# Reading a minibinder's interface with a histidine phosphatase family protein

The target was a histidine phosphatase family protein from a Lentisphaerota bacterium, possibly a single domain of it.

Target sequence: MKTLILQRHAKAEKDGDDDLCRPLTPVGLSDAAAQGEALRQLDVYPELILHSNAMRARQTAEIMAVKLELSQGYTIEDAELYNCDSCTLISIIRNLPDDVDSVLIVAHNPAVEIVADTLSLSGLGHFRPSEAAVCTFDISEWRSISQRSCTDNKFIAKSE

Starting minibinder: MSPELVRKMKALVALRRAARRLPTEEDVRRLRRMLALVQNPGTRRTLRQGIAELEEKIRRGAQ

Structure prediction before any mutation:
Amino acid sequence: MKTLILQRHAKAEKDGDDDLCRPLTPVGLSDAAAQGEALRQLDVYPELILHSNAMRARQTAEIMAVKLELSQGYTIEDAELYNCDSCTLISIIRNLPDDVDSVLIVAHNPAVEIVADTLSLSGLGHFRPSEAAVCTFDISEWRSISQRSCTDNKFIAKSE
Amino acid sequence: MSPELVRKMKALVALRRAARRLPTEEDVRRLRRMLALVQNPGTRRTLRQGIAELEEKIRRGAQ
């Protein structure tokens, strides 16, 4: 069984001179903590967190790690996730080591919501900042991931 | 995905699983072999610290 959590980074400050360095807003910090608490209450604990090299994704991943009882050494940066397309995100997922059974990926729209919709049992729709999908698959190899192998999915909406 | 990233993921998962159960000397030996192959300094530090904690648990359990 494999568990994939796909998360859009939390709300970031407005564009400045360097897109990579835009930090989370105070609301973004709070939303990320709430999403981590929601996963904790569902007893969802990824073994690793993979995130893009954007500051907003790193900060989201760091907050999620604290809430999910992962030390920061278990957060892993992958620059290929930065504003990648859906085909790239699927390729990254399919090339995850099969020794890993559960992973949280913190990345960007539209790729996050497209891939979540492609792999889940039913359409999950638009992801607002910080929102996540928790999907389980009856597979032993990440390369075999498909919608047909999805056994359960939950969308973790943020509060209004 | 780079081979170094794959090695980091495998080593960290192995460490986490050993830390969440009763660790054995075989767990430590496997993790030391994985540590030898990982190049990233932050990951190496995490593995060294984790291995030391497992060794302490094993020593206390033996006494």

All structures and binding effects here are computed estimates that only experiments could confirm.

## The arginines of helices 1 and 2

The first trial was R17→Q. On the binder's helix 1, R17 formed salt bridges with the target's E47 and D101 and hydrogen-bonded to the backbone of its D99. The change yielded a binder predicted to grip less firmly than the starting design. Glutamine kept only a hydrogen bond to E47, probably because a neutral amide cannot replace a positive charge among acidic residues.

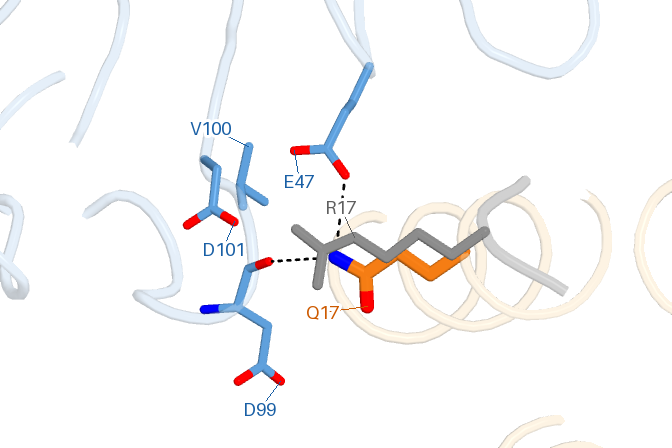
R17→Q beside the target's E47, D99 and D101, with the old side chain gray, the new one orange and target residues blue. Throughout, dashed lines are the polar contacts of just the one model drawn; the discussion ignores those that don't recur across predictions.

R30→N replaced a helix 2 arginine that only grazed the target's D99. Carrying it, the binder was predicted to bind much like the starting design, which stayed in place. Asparagine made no lasting contact, suggesting that the original touch mattered little.

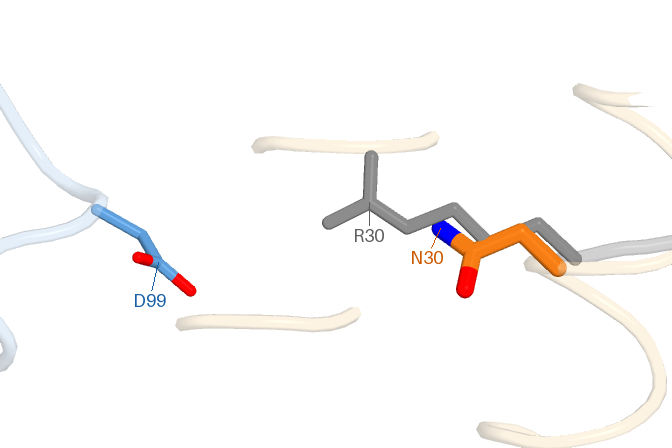
R30→N near the target's D99.

R16→I altered a helix 1 residue that lay against the target's E47, L70 and Y74 and made a backbone hydrogen bond with Y74. In silico, it lowered affinity sharply. Isoleucine still met E47 and Y74, but the L70 contact and the hydrogen bond were gone. Branching close to the backbone may have made it an awkward fit.

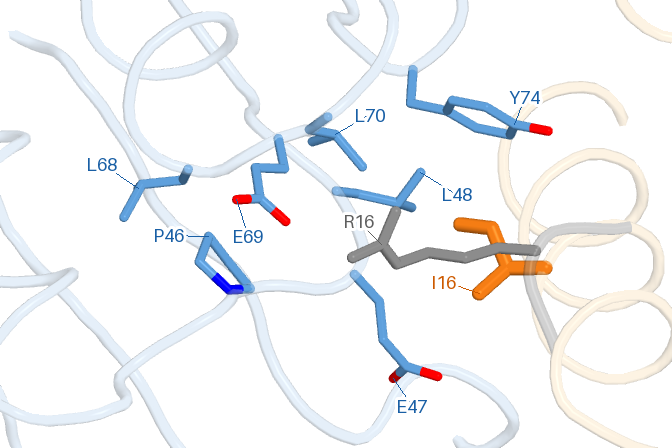
R16→I among the target's E47, L70 and Y74.

R17→L put a hydrocarbon in place of the arginine paired with the target's E47 and D101. According to the prediction, this variant bound far worse than the starting design. It could not be placed reliably on the target, plausibly because leucine offered those acids neither charge nor hydrogen bonds.

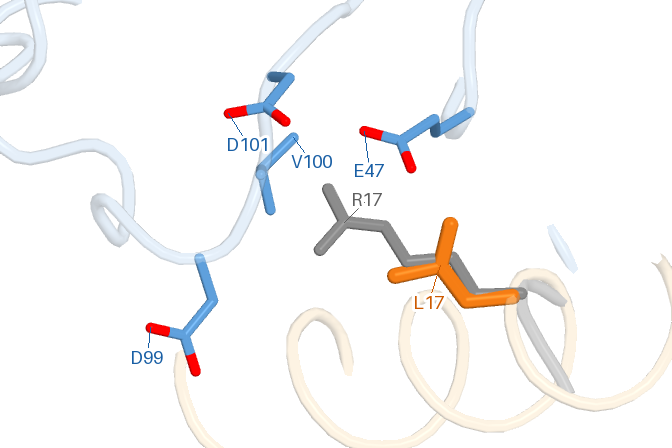
R17→L laid onto the earlier design's pose, with the target's E47, D99 and D101.

## Along helix 1

L5→I changed a leucine near the binder's N-terminus that rested on the target's I76 and D78. It was expected to raise affinity, and the variant became the best design so far, the base for the following trials. Isoleucine itself held only D78. Elsewhere, the binder's M1 gained a backbone hydrogen bond to the target's E80, V6 reached the target's P97, and M9 traded the target's L50 for V100. The benefit may have come from a subtle reseating of the helix.

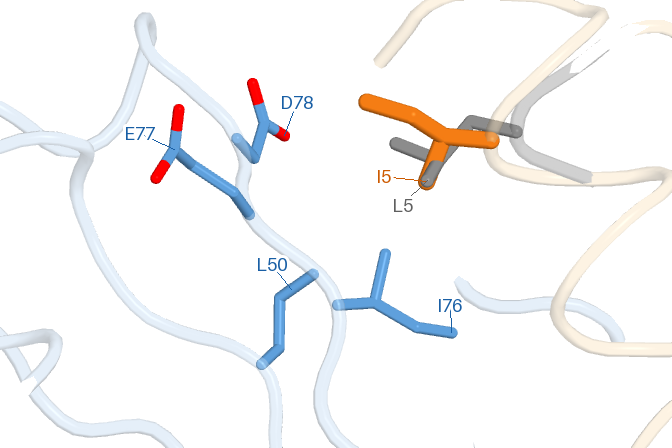
L5→I beside the target's I76 and D78.

R17→I removed the binder's salt bridges to the target's E47 and D101. The computed bottom line was much poorer binding. Isoleucine merely brushed the target's D99, and the new packing made by the binder's V6 and M9 disappeared. As with leucine, a nonpolar group seemed ill suited to this acidic patch.

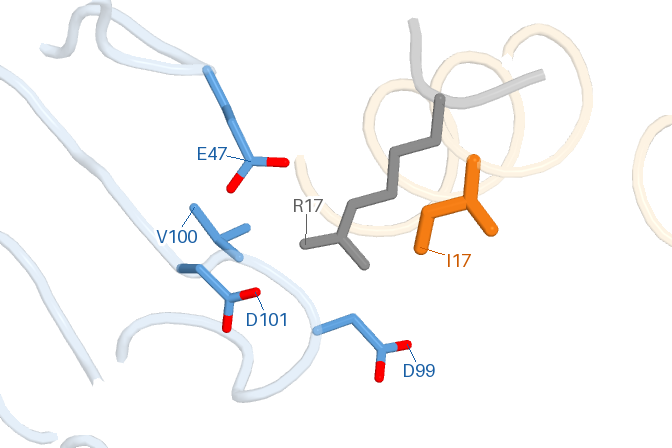
R17→I with the target's E47, D99 and D101.

L15→F enlarged a binder residue that had only a glancing contact with the target's Y74. It yielded a binder predicted to grip far less firmly than the best design so far, and no trustworthy binding arrangement emerged. So faint an original contact did not explain the loss, though the ring may have crowded the interface or the binder's own fold.

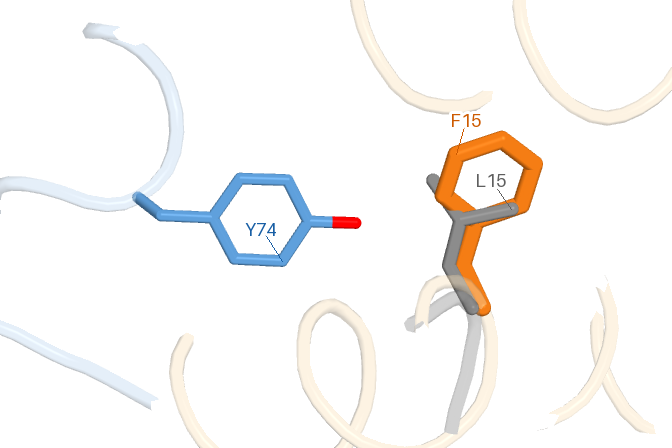
L15→F next to the target's Y74.

L12→R replaced a leucine nestled against the target's L48, Y74 and I76. Carrying it, the binder was modelled as binding far worse than the best design so far. Its position on the target became uncertain. Burying a charge among these largely nonpolar side chains was the likely cost.

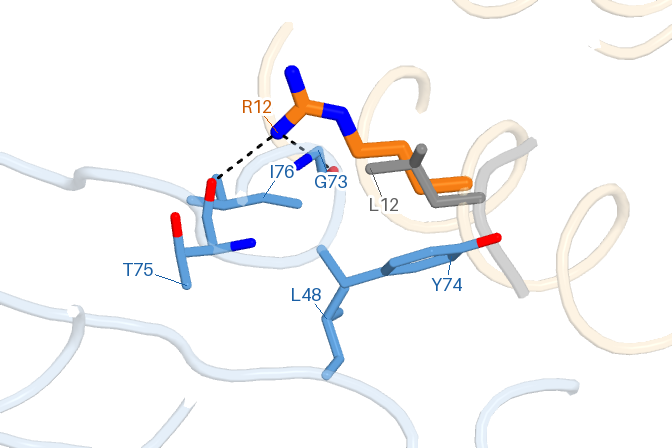
L12→R facing the target's L48, Y74 and I76.

## The acidic patch and its neighbors

R17→E reversed the charge that the binder presented to the target's E47 and D101. In silico, it lowered affinity. Glutamate found no stable partner, as one might expect of an acid facing acids. Yet the predicted loss was smaller than with leucine or isoleucine, so charge alone was probably not the whole story. A flexible polar side chain may simply have been easier to accommodate.

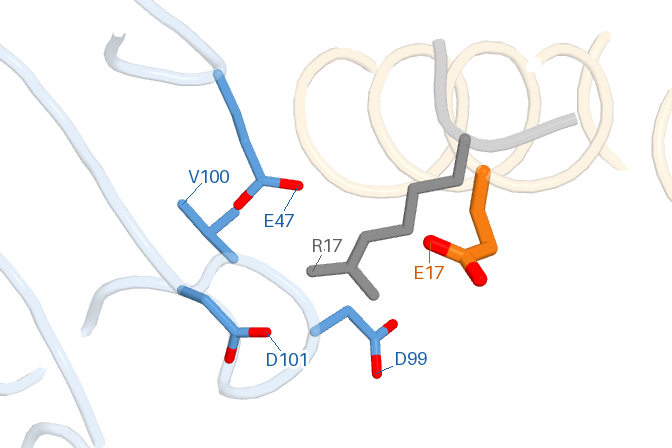
R17→E near the target's E47, D99 and D101.

R16→L swapped out the arginine that lay across the target's E47, L70 and Y74. According to the prediction, the variant bound about as well as the best design so far, and it was not carried forward. Leucine touched E47 and Y74 just as isoleucine had, so contacts did not explain their different outcomes. Leucine's greater ease in a helix might have, although the two were tried in backgrounds that differed at binder position 5. Positive charge appeared dispensable here.

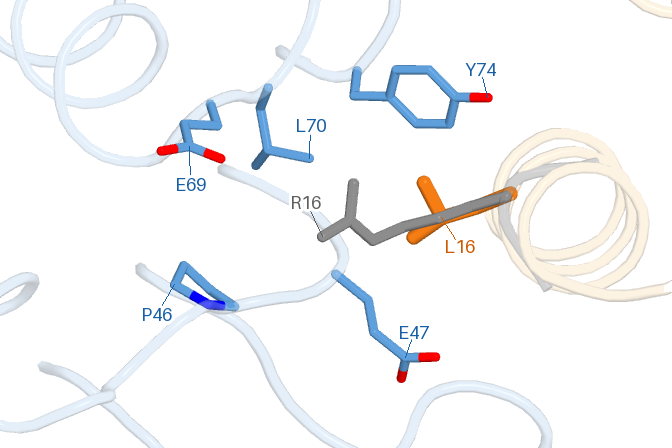
R16→L among the target's E47, L70 and Y74.

K10→Y changed a helix 1 lysine that leaned on the target's P97 and D99. It was expected to lower affinity. Tyrosine kept both partners, but the binder's V6 lost the target's P97, M9 lost V100 and R16 lost E47, while the binder's L12 gained a backbone hydrogen bond to Y74. The ring may have nudged the helix, and it also removed a positive charge beside an acidic loop.

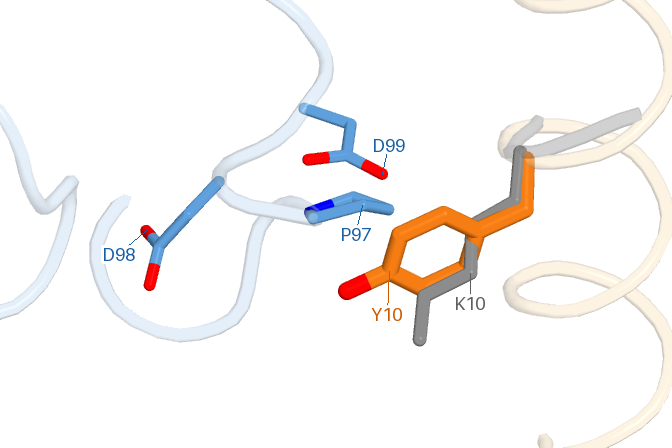
K10→Y against the target's P97, D98 and D99.

R16→D put a short acid where arginine had spanned the target's E47, L70 and Y74. The bottom line was far poorer predicted binding, with no dependable placement on the target. Aspartate probably offered too little packing surface and was repelled by E47.

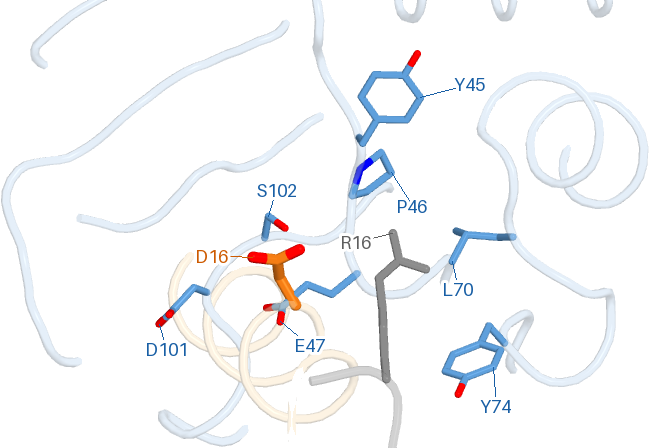
R16→D laid onto the earlier design's pose, with the target's E47, L70 and Y74.

## Around the target's Y74 and E47

L12→V shortened the binder's leucine that packed against the target's L48, Y74 and I76. It yielded a binder predicted to grip much less firmly than the best design so far. Valine reached only Y74. Together with the arginine trial, this suggested that the site needed both nonpolar character and enough length.

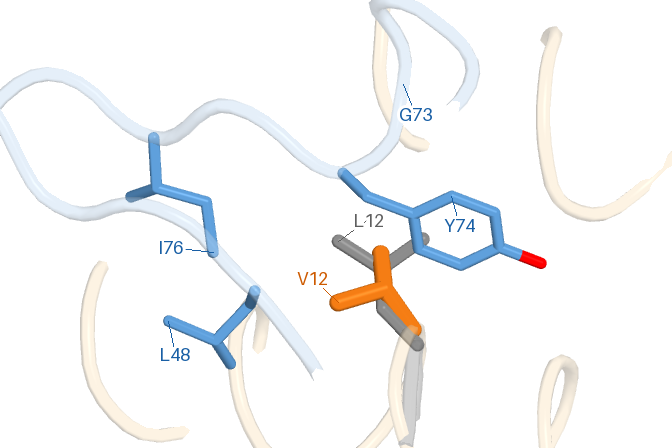
L12→V with the target's L48, Y74 and I76.

R16→E placed a longer acid at the position that touched the target's E47, L70 and Y74. Carrying it, the binder was predicted to bind far worse than the best design so far. Only the Y74 contact survived. Since neutral leucine was tolerated and neither acid was, repulsion from E47 seemed a reasonable explanation.

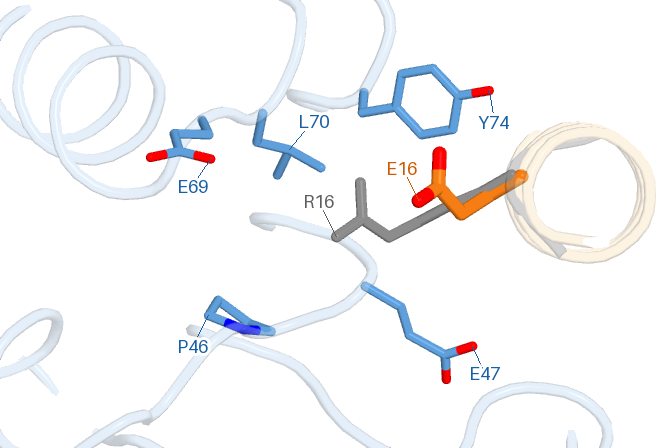
R16→E beside the target's E47, L70 and Y74.

R17→P replaced the arginine that bonded to the target's E47, D101 and D99 backbone. In silico, affinity fell steeply, and the complex had no credible arrangement. Proline could make none of those bonds and, lacking a backbone NH, probably disturbed helix 1 as well.

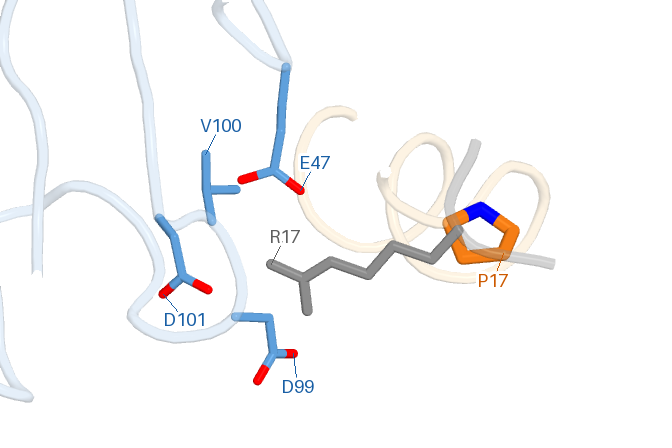
R17→P with the target's E47, D99 and D101.

## The flanks of the nonpolar patch

K8→R changed a helix 1 lysine that just skimmed the target's I76. According to the prediction, the variant bound better than the best design so far, and it took over that role, with L5→I retained. Arginine settled against I76, although the binder's M1 lost a contact with the target's N95. Its longer reach and flat tip may have covered the edge of the nonpolar patch more fully.

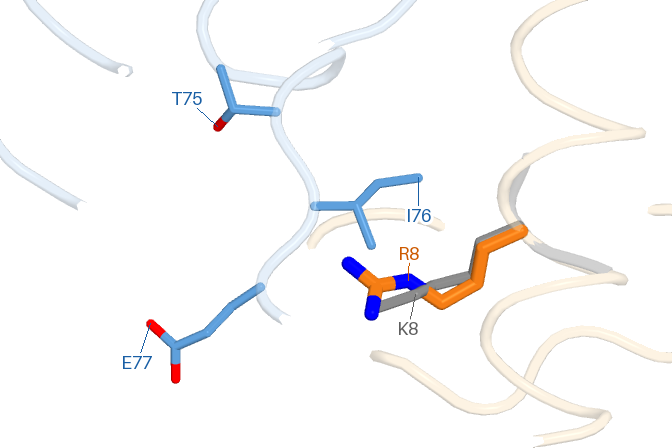
K8→R beside the target's T75, I76 and E77.

V13→F enlarged a binder valine that sat against the target's E47, L48 and V100. It was expected to lower affinity and was not kept. Phenylalanine held those partners and added D99, and some contacts appeared elsewhere. However, the binder's L12 lost the target's L48, R16 lost L70 and V6 lost P97. The ring may have gained its own contacts by displacing its neighbors.

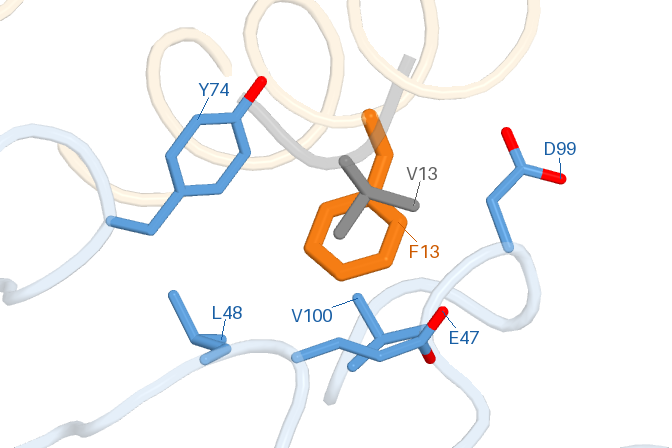
V13→F among the target's E47, L48, D99 and V100.

## The whole interface

The best design overall carried L5→I + K8→R. It was predicted to bind far better than the starting design, with a confidently modelled interface.

Final minibinder: MSPEIVRRMKALVALRRAARRLPTEEDVRRLRRMLALVQNPGTRRTLRQGIAELEEKIRRGAQ

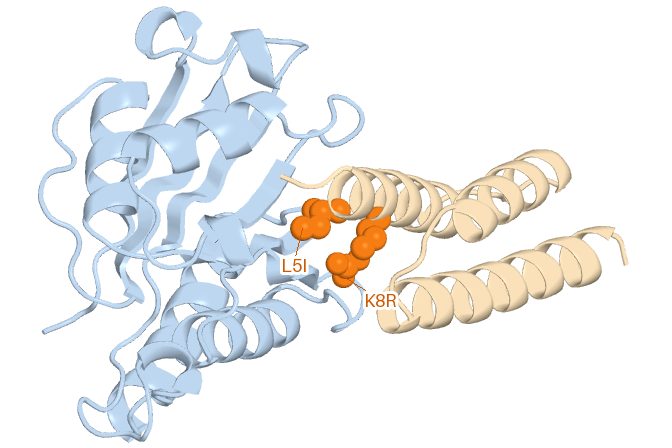
The final complex, with the target pale blue, the binder pale orange and the changed side chains, I5 and R8, as orange spheres.

The predictions favored a binder that laid one helix across the target's nonpolar L48, Y74, I76, L96 and P97. At its center, binder position 12 needed a nonpolar side chain with leucine's reach, and position 13 did better with compact valine than with phenylalanine. The binder's M9 also packed there, though it was never varied. Toward the N-terminus, isoleucine at 5 and arginine at 8 were preferred, both touching the target's I76 in the final model.

Farther along the helix, the predictions favored arginine at binder position 17 over every alternative tried, pairing it with the target's E47 and D101. Position 16 accepted arginine or leucine against E47 and Y74, while position 30 seemed to contribute little. The changes to avoid were acids at 16 or 17, isoleucine at 16, nonpolar residues or proline at 17, a charged or shortened side chain at 12, and the aromatic rings tried at 10, 13 and 15.